The chemical problem on this face of primosomal replication protein N, from Pseudomonadota, is its mixed character. A binder has to cover nonpolar side chains on strands and loops while also accommodating exposed backbone groups and charged arginines.

The target sequence is: MNCITLSGKLVERKALRYTPAGVAVSEGWLQHSSSQIESGVERLVEVEIAVVALGENARWLQAAPLGGAVKLTGFLAAKSRNSKAPVLHVNTLEFLEGNENGSILQEEG

The starting binder, an 88-residue minibinder, is: GEEEVLRIIYEADENSYAQYEELLDAIEDLDVSEEVKERILAAFNAISKEYYERIVEPGGHSPEEIRRLFEENRRRLAEALRRILAEQ

Computed backbone of the complex, before any changes:
Amino acid sequence: MNCITLSGKLVERKALRYTPAGVAVSEGWLQHSSSQIESGVERLVEVEIAVVALGENARWLQAAPLGGAVKLTGFLAAKSRNSKAPVLHVNTLEFLEGNENGSILQEEG
Amino acid sequence: GEEEVLRIIYEADENSYAQYEELLDAIEDLDVSEEVKERILAAFNAISKEYYERIVEPGGHSPEEIRRLFEENRRRLAEALRRILAEQ
């Protein structure tokens, strides 16, 4: 099982690129903040993660306002064969309206 | 090297980002300058953007037509690679 749900603010986005098959590729960075319970203790969590979206999701990611709140689902993969840095590959993207709380608190798991 | 890039171009299917990442890694591994690698990437992106705009975005092609047109696009990518490397 490799299924990630993460919300945050889209803080950076690269110019749109295309695969040899003509599939659009959008790359960006998601900035997440939340309060989590870990071993019975509340802590603030902040993380930035690279995100990549293909095809229709690339078009949506490209259209998202920078600094806007989004909720993503997808899976993690390594950035490259020579890097352990994770990249979130987007399966679904939802724009979170009006409430600029890209730091939406996670429910306890 | 050049052979690995060509292999990936001809093995790519229509949707695999993993194959695209493999292609980028293979280009990065070429024994040429960063400027040449950037030229290859730019050429590939221009060719693939054109393919998207002319074939993928409008739609309306049968699966058989798509296979033929994609094979033509692969040849264009391979030709661009060979041309740029030959100029070095």
């Amino acid at each position: 099982m490799n299924c990630i749900t993460l919300s945050g603010k889209l803080v950076e986005r690269k110019a749109l690129r295309y695969t040899p098959a003509g599939v659009a590729v959008s790359e960006g960075w998601l900035q997440h903040s939340s309060s989590q319970i870990e071993s019975g203790v509340e802590r603030l969590v902040e993380v930035e993660i690279a995100v990549v979206a293909l095809g229709e999701n690339a078009r949506w990611l490209q259209a998202a306002p920078l600094g806007g709140a989004v909720k993503l689902t997808g899976f993690l993969a390594a950035k490259s064969r020579n890097s352990k840095a994770p990249v979130l590959h987007v399966n679904t993207l939802e724009f979170l309206e009006g409430n600029e709380n890209g730091s939406i608190l996670q429910e306890e798991g | 090297g050049e052979e690995e890039v060509l292999r990936i171009i001809y093995e790519a299917d229509e949707n695999s980002y993993a194959q695209y990442e493999e292609l980028l890694d293979a280009i990065e591994d070429l024994d040429v300058s960063e400027e040449v690698k950037e030229r290859i990437l730019a050429a590939f992106n221009a060719i693939s953007k054109e393919y998207y705009e002319r074939i993928v975005e409008p739609g309306g092609h049968s699966p058989e037509e798509i296979r033929r047109l994609f094979e033509e696009n692969r040849r264009r990518l391979a030709e661009a690679l060979r041309r740029i490397l030959a100029e070095q």

At the outset, binder helices 2, 3 and 4 meet the target stretch from R17 to G22, and helix 2 also reaches target V52, L54, H89 and R81. All structures and effects here come from computation, not experiment. Each mutant is compared with the template, meaning the best design so far.

## Mutant 1: S48->F

S48->F is predicted to be deleterious. In helix 3, the serine lies against target Y18 and hydrogen bonds to the backbone of target T19. With phenylalanine, the complex cannot be modelled reliably. The ring has no hydroxyl and is probably too bulky for this spot.

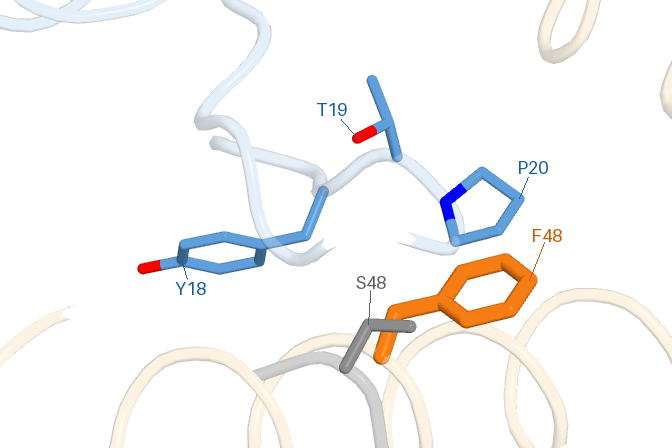
S48->F beside target Y18, T19 and P20, with the old side chain gray, the new one orange and target residues blue. Dashes in these pictures mark polar contacts in a single prediction; the text goes by what most predictions agree on, which may be fewer bonds.

## Mutant 2: K49->E

Computed binding holds steady with K49->E. Both side chains rest on target Y18 from helix 3, so reversing the charge seems to matter little to this contact.

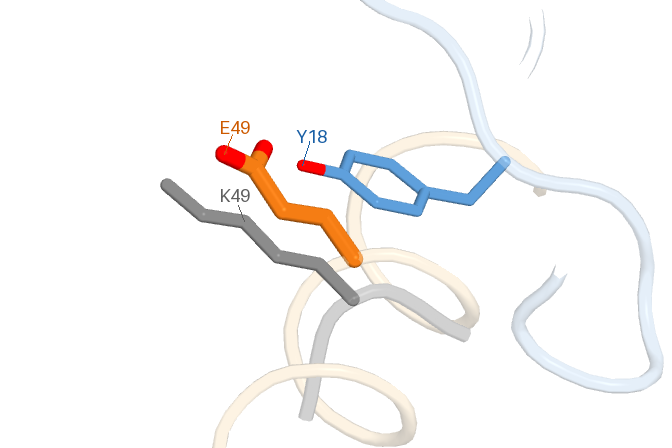
K49->E beside target Y18.

## Mutant 3: Y20->K

Y20->K gives a predicted loss. The binder's tyrosine, in helix 2, covers target T19, P20 and V25, whereas the lysine mutant has no dependable binding pose. A flexible, charged chain is presumably a poor substitute for a broad ring on this largely nonpolar patch.

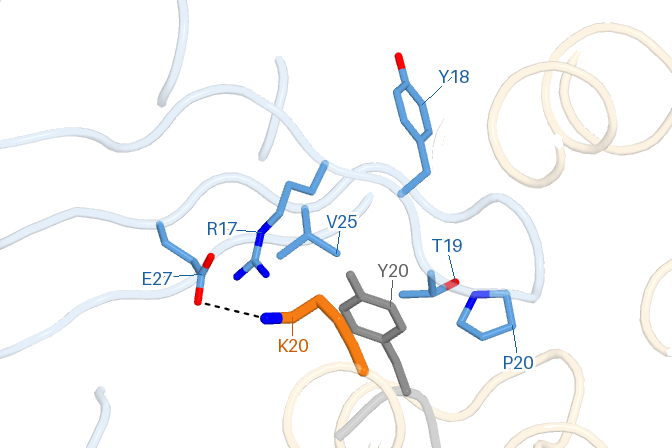
Y20->K with target T19, P20, V25 and their neighbors.

## Mutant 4: K49->M

K49->M is predicted to be neutral. Methionine leans on target Y18 just as lysine and glutamate do, suggesting that the aliphatic stretch common to all three is enough.

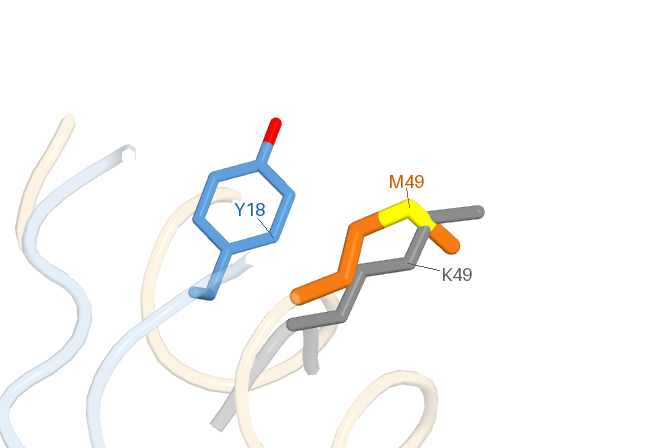
K49->M next to target Y18.

## Mutant 5: F70->W

F70->W is predicted to be tolerated. The larger ring in helix 4 keeps the contact with target A21 and extends to P20, which binder S48 now meets too. The extra coverage brings no clear benefit.

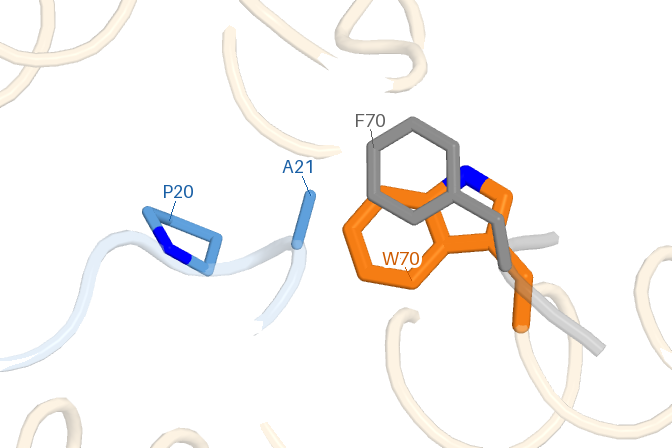
F70->W near target P20 and A21.

## Mutant 6: L23->I

With L23->I, computed binding is essentially unchanged. Leucine in helix 2 sits against target P20, while isoleucine only grazes it, so a snug fit here appears dispensable.

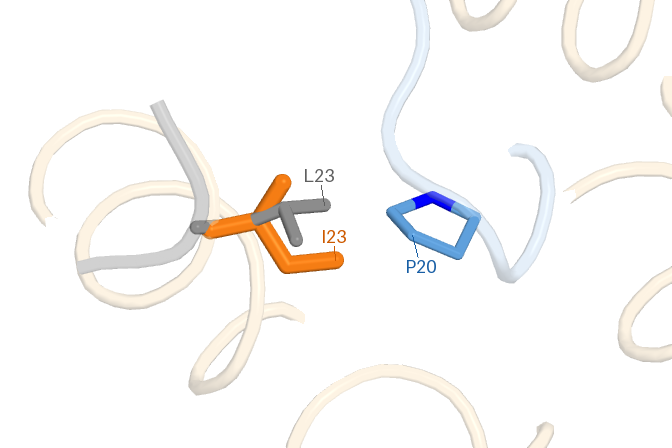
L23->I alongside target P20.

## Mutant 7: D25->N

The predicted effect of D25->N is neutral. The helix 2 aspartate packs against target R81 and forms a salt bridge with it, whereas uncharged asparagine just brushes S80 and R81. Binder D29, which also pairs with that arginine, may cushion the loss.

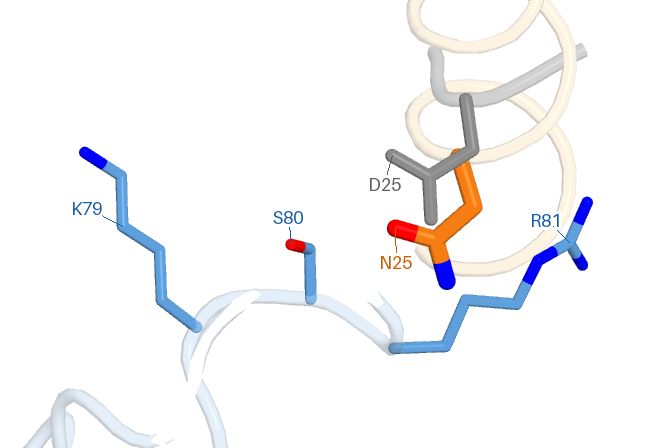
D25->N with target K79, S80 and R81.

## Mutant 8: V56->T

V56->T brings neither a predicted gain nor a loss. This helix 3 valine only skims target A21 and G22, and threonine has no lasting contact, although binder Y51 picks up target G22. The position looks peripheral.

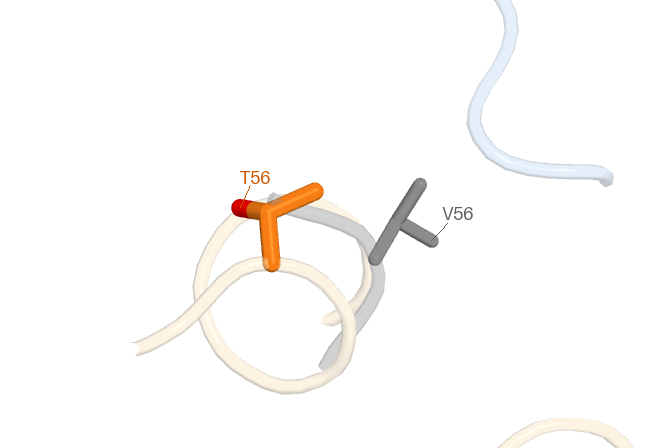
V56->T, with the old binder laid onto the new pose and no target residue close enough to draw.

## Mutant 9: Y52->H

Computed binding goes up with Y52->H. Histidine preserves the helix 3 tyrosine's packing against target Y18 and G22 and adds a hydrogen bond to the G22 backbone. The compact ring probably places a polar nitrogen where the tyrosine hydroxyl cannot sit. This mutant becomes the template.

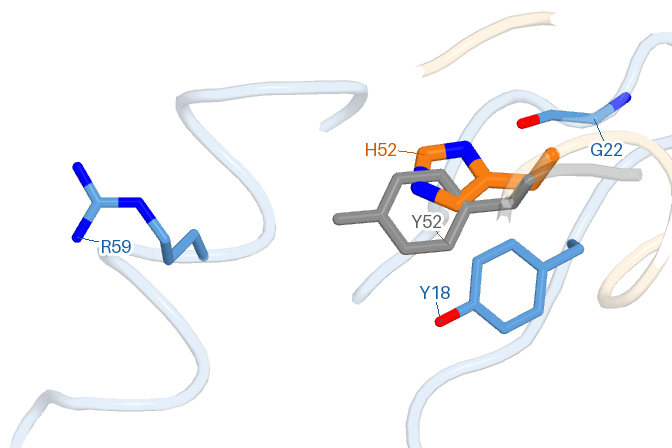
Y52->H with target Y18, G22 and R59.

## Mutant 10: A12->Y

A12->Y produces a large predicted gain. The alanine, in a binder loop, has no persistent contact with the target, but tyrosine reaches target P20. Aromatic faces pair well with proline rings, which plausibly explains the effect. The swap joins H52 in the template.

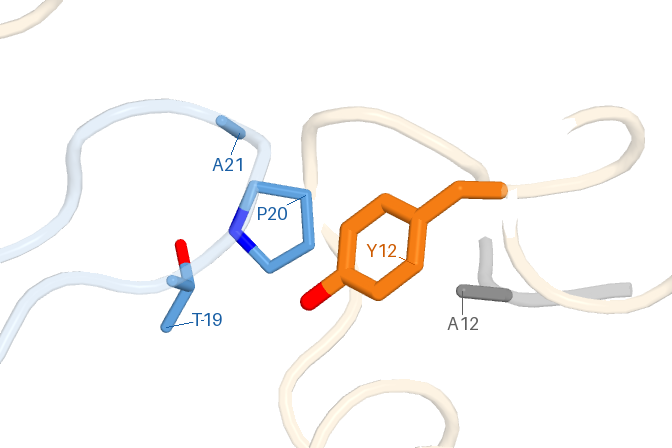
A12->Y near target T19, P20 and A21.

## Mutant 11: E21->Y

E21->Y is predicted to be advantageous. The helix 2 glutamate hardly reaches target H89, while tyrosine both packs against it and hydrogen bonds to it. Meanwhile, binder Y17 gives up target V25 and H89 and meets V23. A ring with a polar tip seems well matched to the histidine, though the rearrangement may contribute. The template now carries H52, Y12 and Y21.

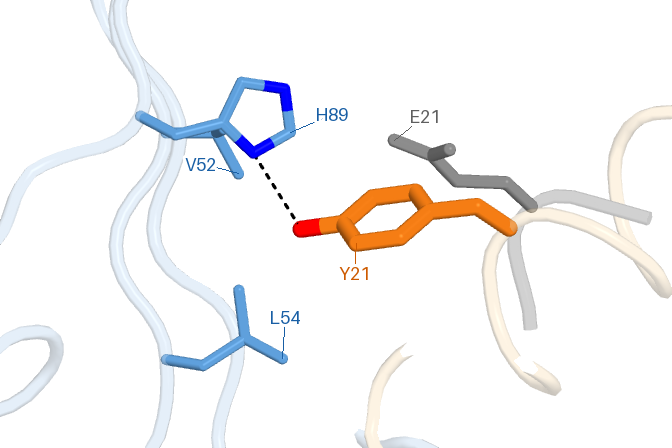
E21->Y with target V52, L54 and H89.

## Mutant 12: E14->L

Computed binding goes down with E14->L. The loop glutamate makes only glancing contact with target A21. Leucine packs against target P20, and its backbone hydrogen bonds to target T19 and A21, but the pose shifts.

Binder Y12 loses target P20, binder Y21 trades its hydrogen bond to target H89 for one to E27, and binder Y17 moves from target V23 to V52 and H89. The new contacts apparently fail to repay those they displace.

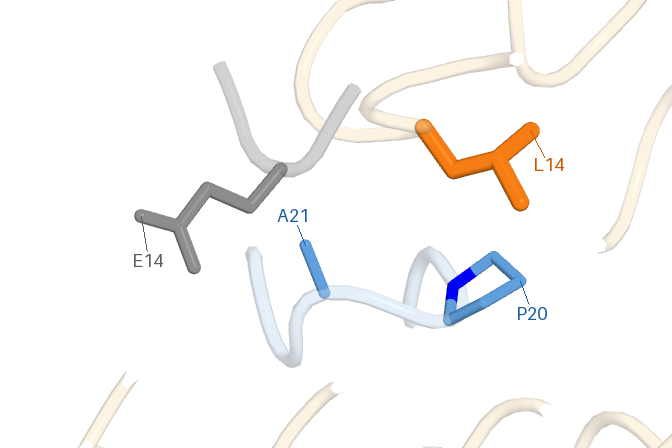
E14->L near target P20 and A21, with the old binder laid onto the new pose.

## Mutant 13: N73->F

N73->F is predicted to be tolerated. The helix 4 asparagine hydrogen bonds to the backbone of target P20, while phenylalanine finds no stable contact. A new hydrogen bond from the backbone of binder L41 to target R17 may compensate.

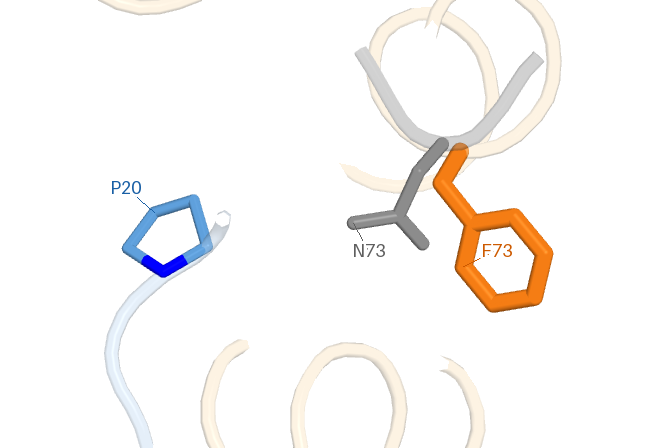
N73->F near target P20.

## Mutant 14: D29->H

D29->H is predicted to be damaging. Histidine retains the helix 2 aspartate's hydrogen bond to target N82 but loses the salt bridge with R81. Binder D25 also loses its hydrogen bond to that arginine's backbone. The negative charge at 29 probably helps anchor this target loop.

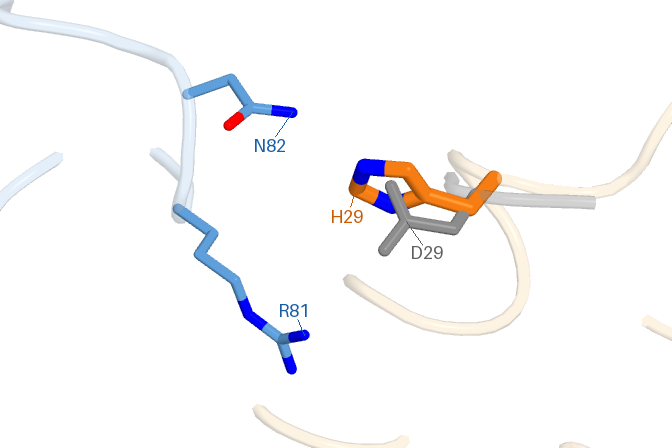
D29->H with target R81 and N82.

## Mutant 15: S48->T

Computed binding stays level with S48->T. Threonine hydrogen bonds to the backbone of target Y18 instead of T19, and fits against Y18, T19 and P20. Set beside the phenylalanine mutant, this suggests that the position suits a small side chain with a hydroxyl.

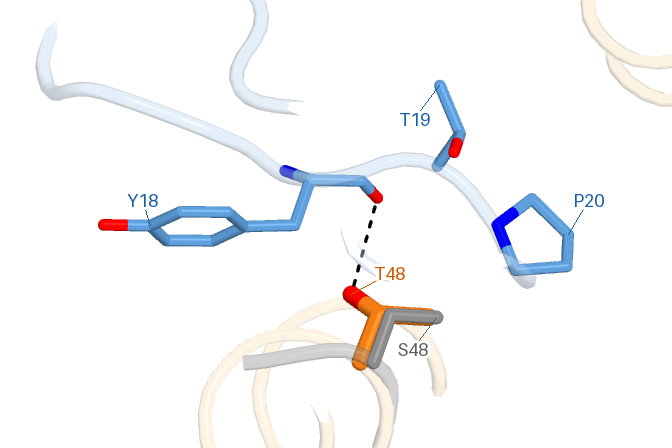
S48->T with target Y18, T19 and P20.

## Mutant 16: E14->Q

E14->Q is predicted to be neutral. Glutamine, like glutamate, only brushes target A21. The loss with leucine therefore seems to reflect the shifted pose more than the missing charge.

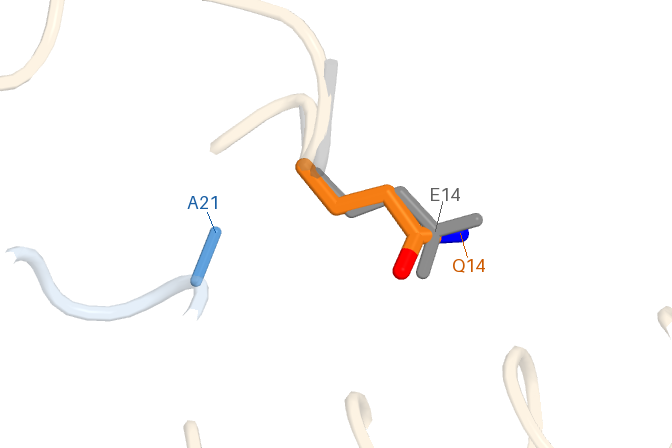
E14->Q near target A21.

## Mutant 17: N45->F

N45->F leaves predicted binding about the same. Phenylalanine keeps the helix 3 contact with target R17 but drops the hydrogen bond to the Y18 backbone, and binder Y20 loses its packing on target P20. The contacts do not explain why this costs so little.

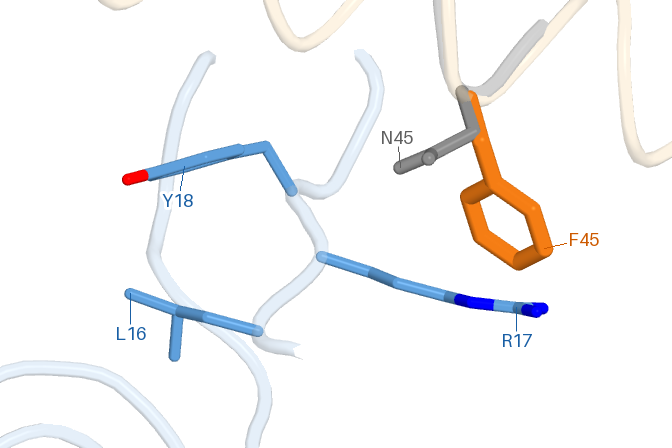
N45->F with target L16, R17 and Y18.

## Mutant 18: L77->Y

For L77->Y, the prediction is again neutral. Either side chain meets target P20 from helix 4, though with tyrosine, binder N73 loses its hydrogen bond to the proline's backbone. Evidently, not every ring placed near this proline adds to computed binding.

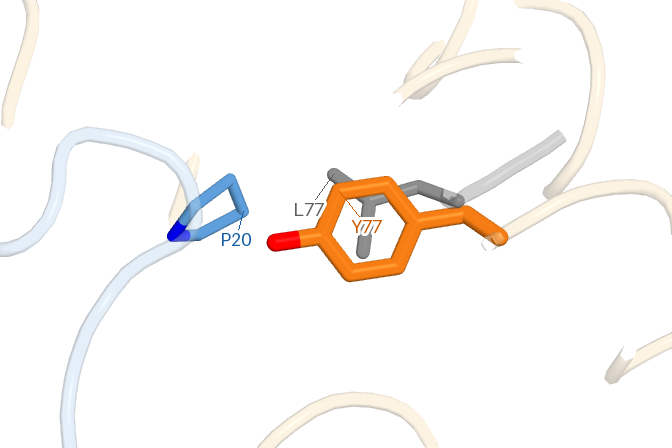
L77->Y next to target P20.

## The final template

The best design overall combines Y52->H, A12->Y and E21->Y. Its interface is modelled with confidence, and it shows a large predicted gain over the start.

Its sequence is: GEEEVLRIIYEYDENSYAQYYELLDAIEDLDVSEEVKERILAAFNAISKEYHERIVEPGGHSPEEIRRLFEENRRRLAEALRRILAEQ

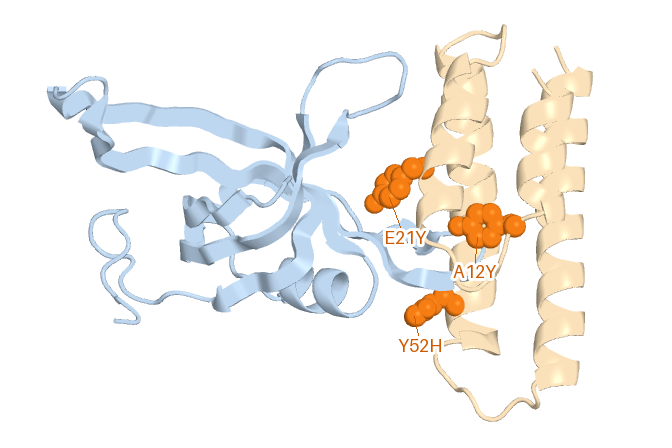
The whole final complex, with the target pale blue, the binder pale orange and the side chains that differ from the start as orange spheres.

## What this target wants

The predictions favor a binder that surrounds target P20 and its neighbors, with aromatic rings at binder positions 12 and 20. Along the same target stretch, they favor a small hydroxyl-bearing residue at binder 48 and a histidine at binder 52 that can hydrogen bond to the backbone. Farther out, tyrosine at binder 21 suits target H89, and aspartate at binder 29 suits target R81 and N82.

Binder positions 23, 25, 45, 49, 56, 70, 73 and 77 accept the individual swaps tried with little predicted change. The swaps to avoid, by these predictions, are a bulky ring at 48, lysine at 20, loss of the acid at 29, and leucine at 14, where polar glutamate and glutamine fare better. A new contact is worth judging by what happens to the rest of the interface.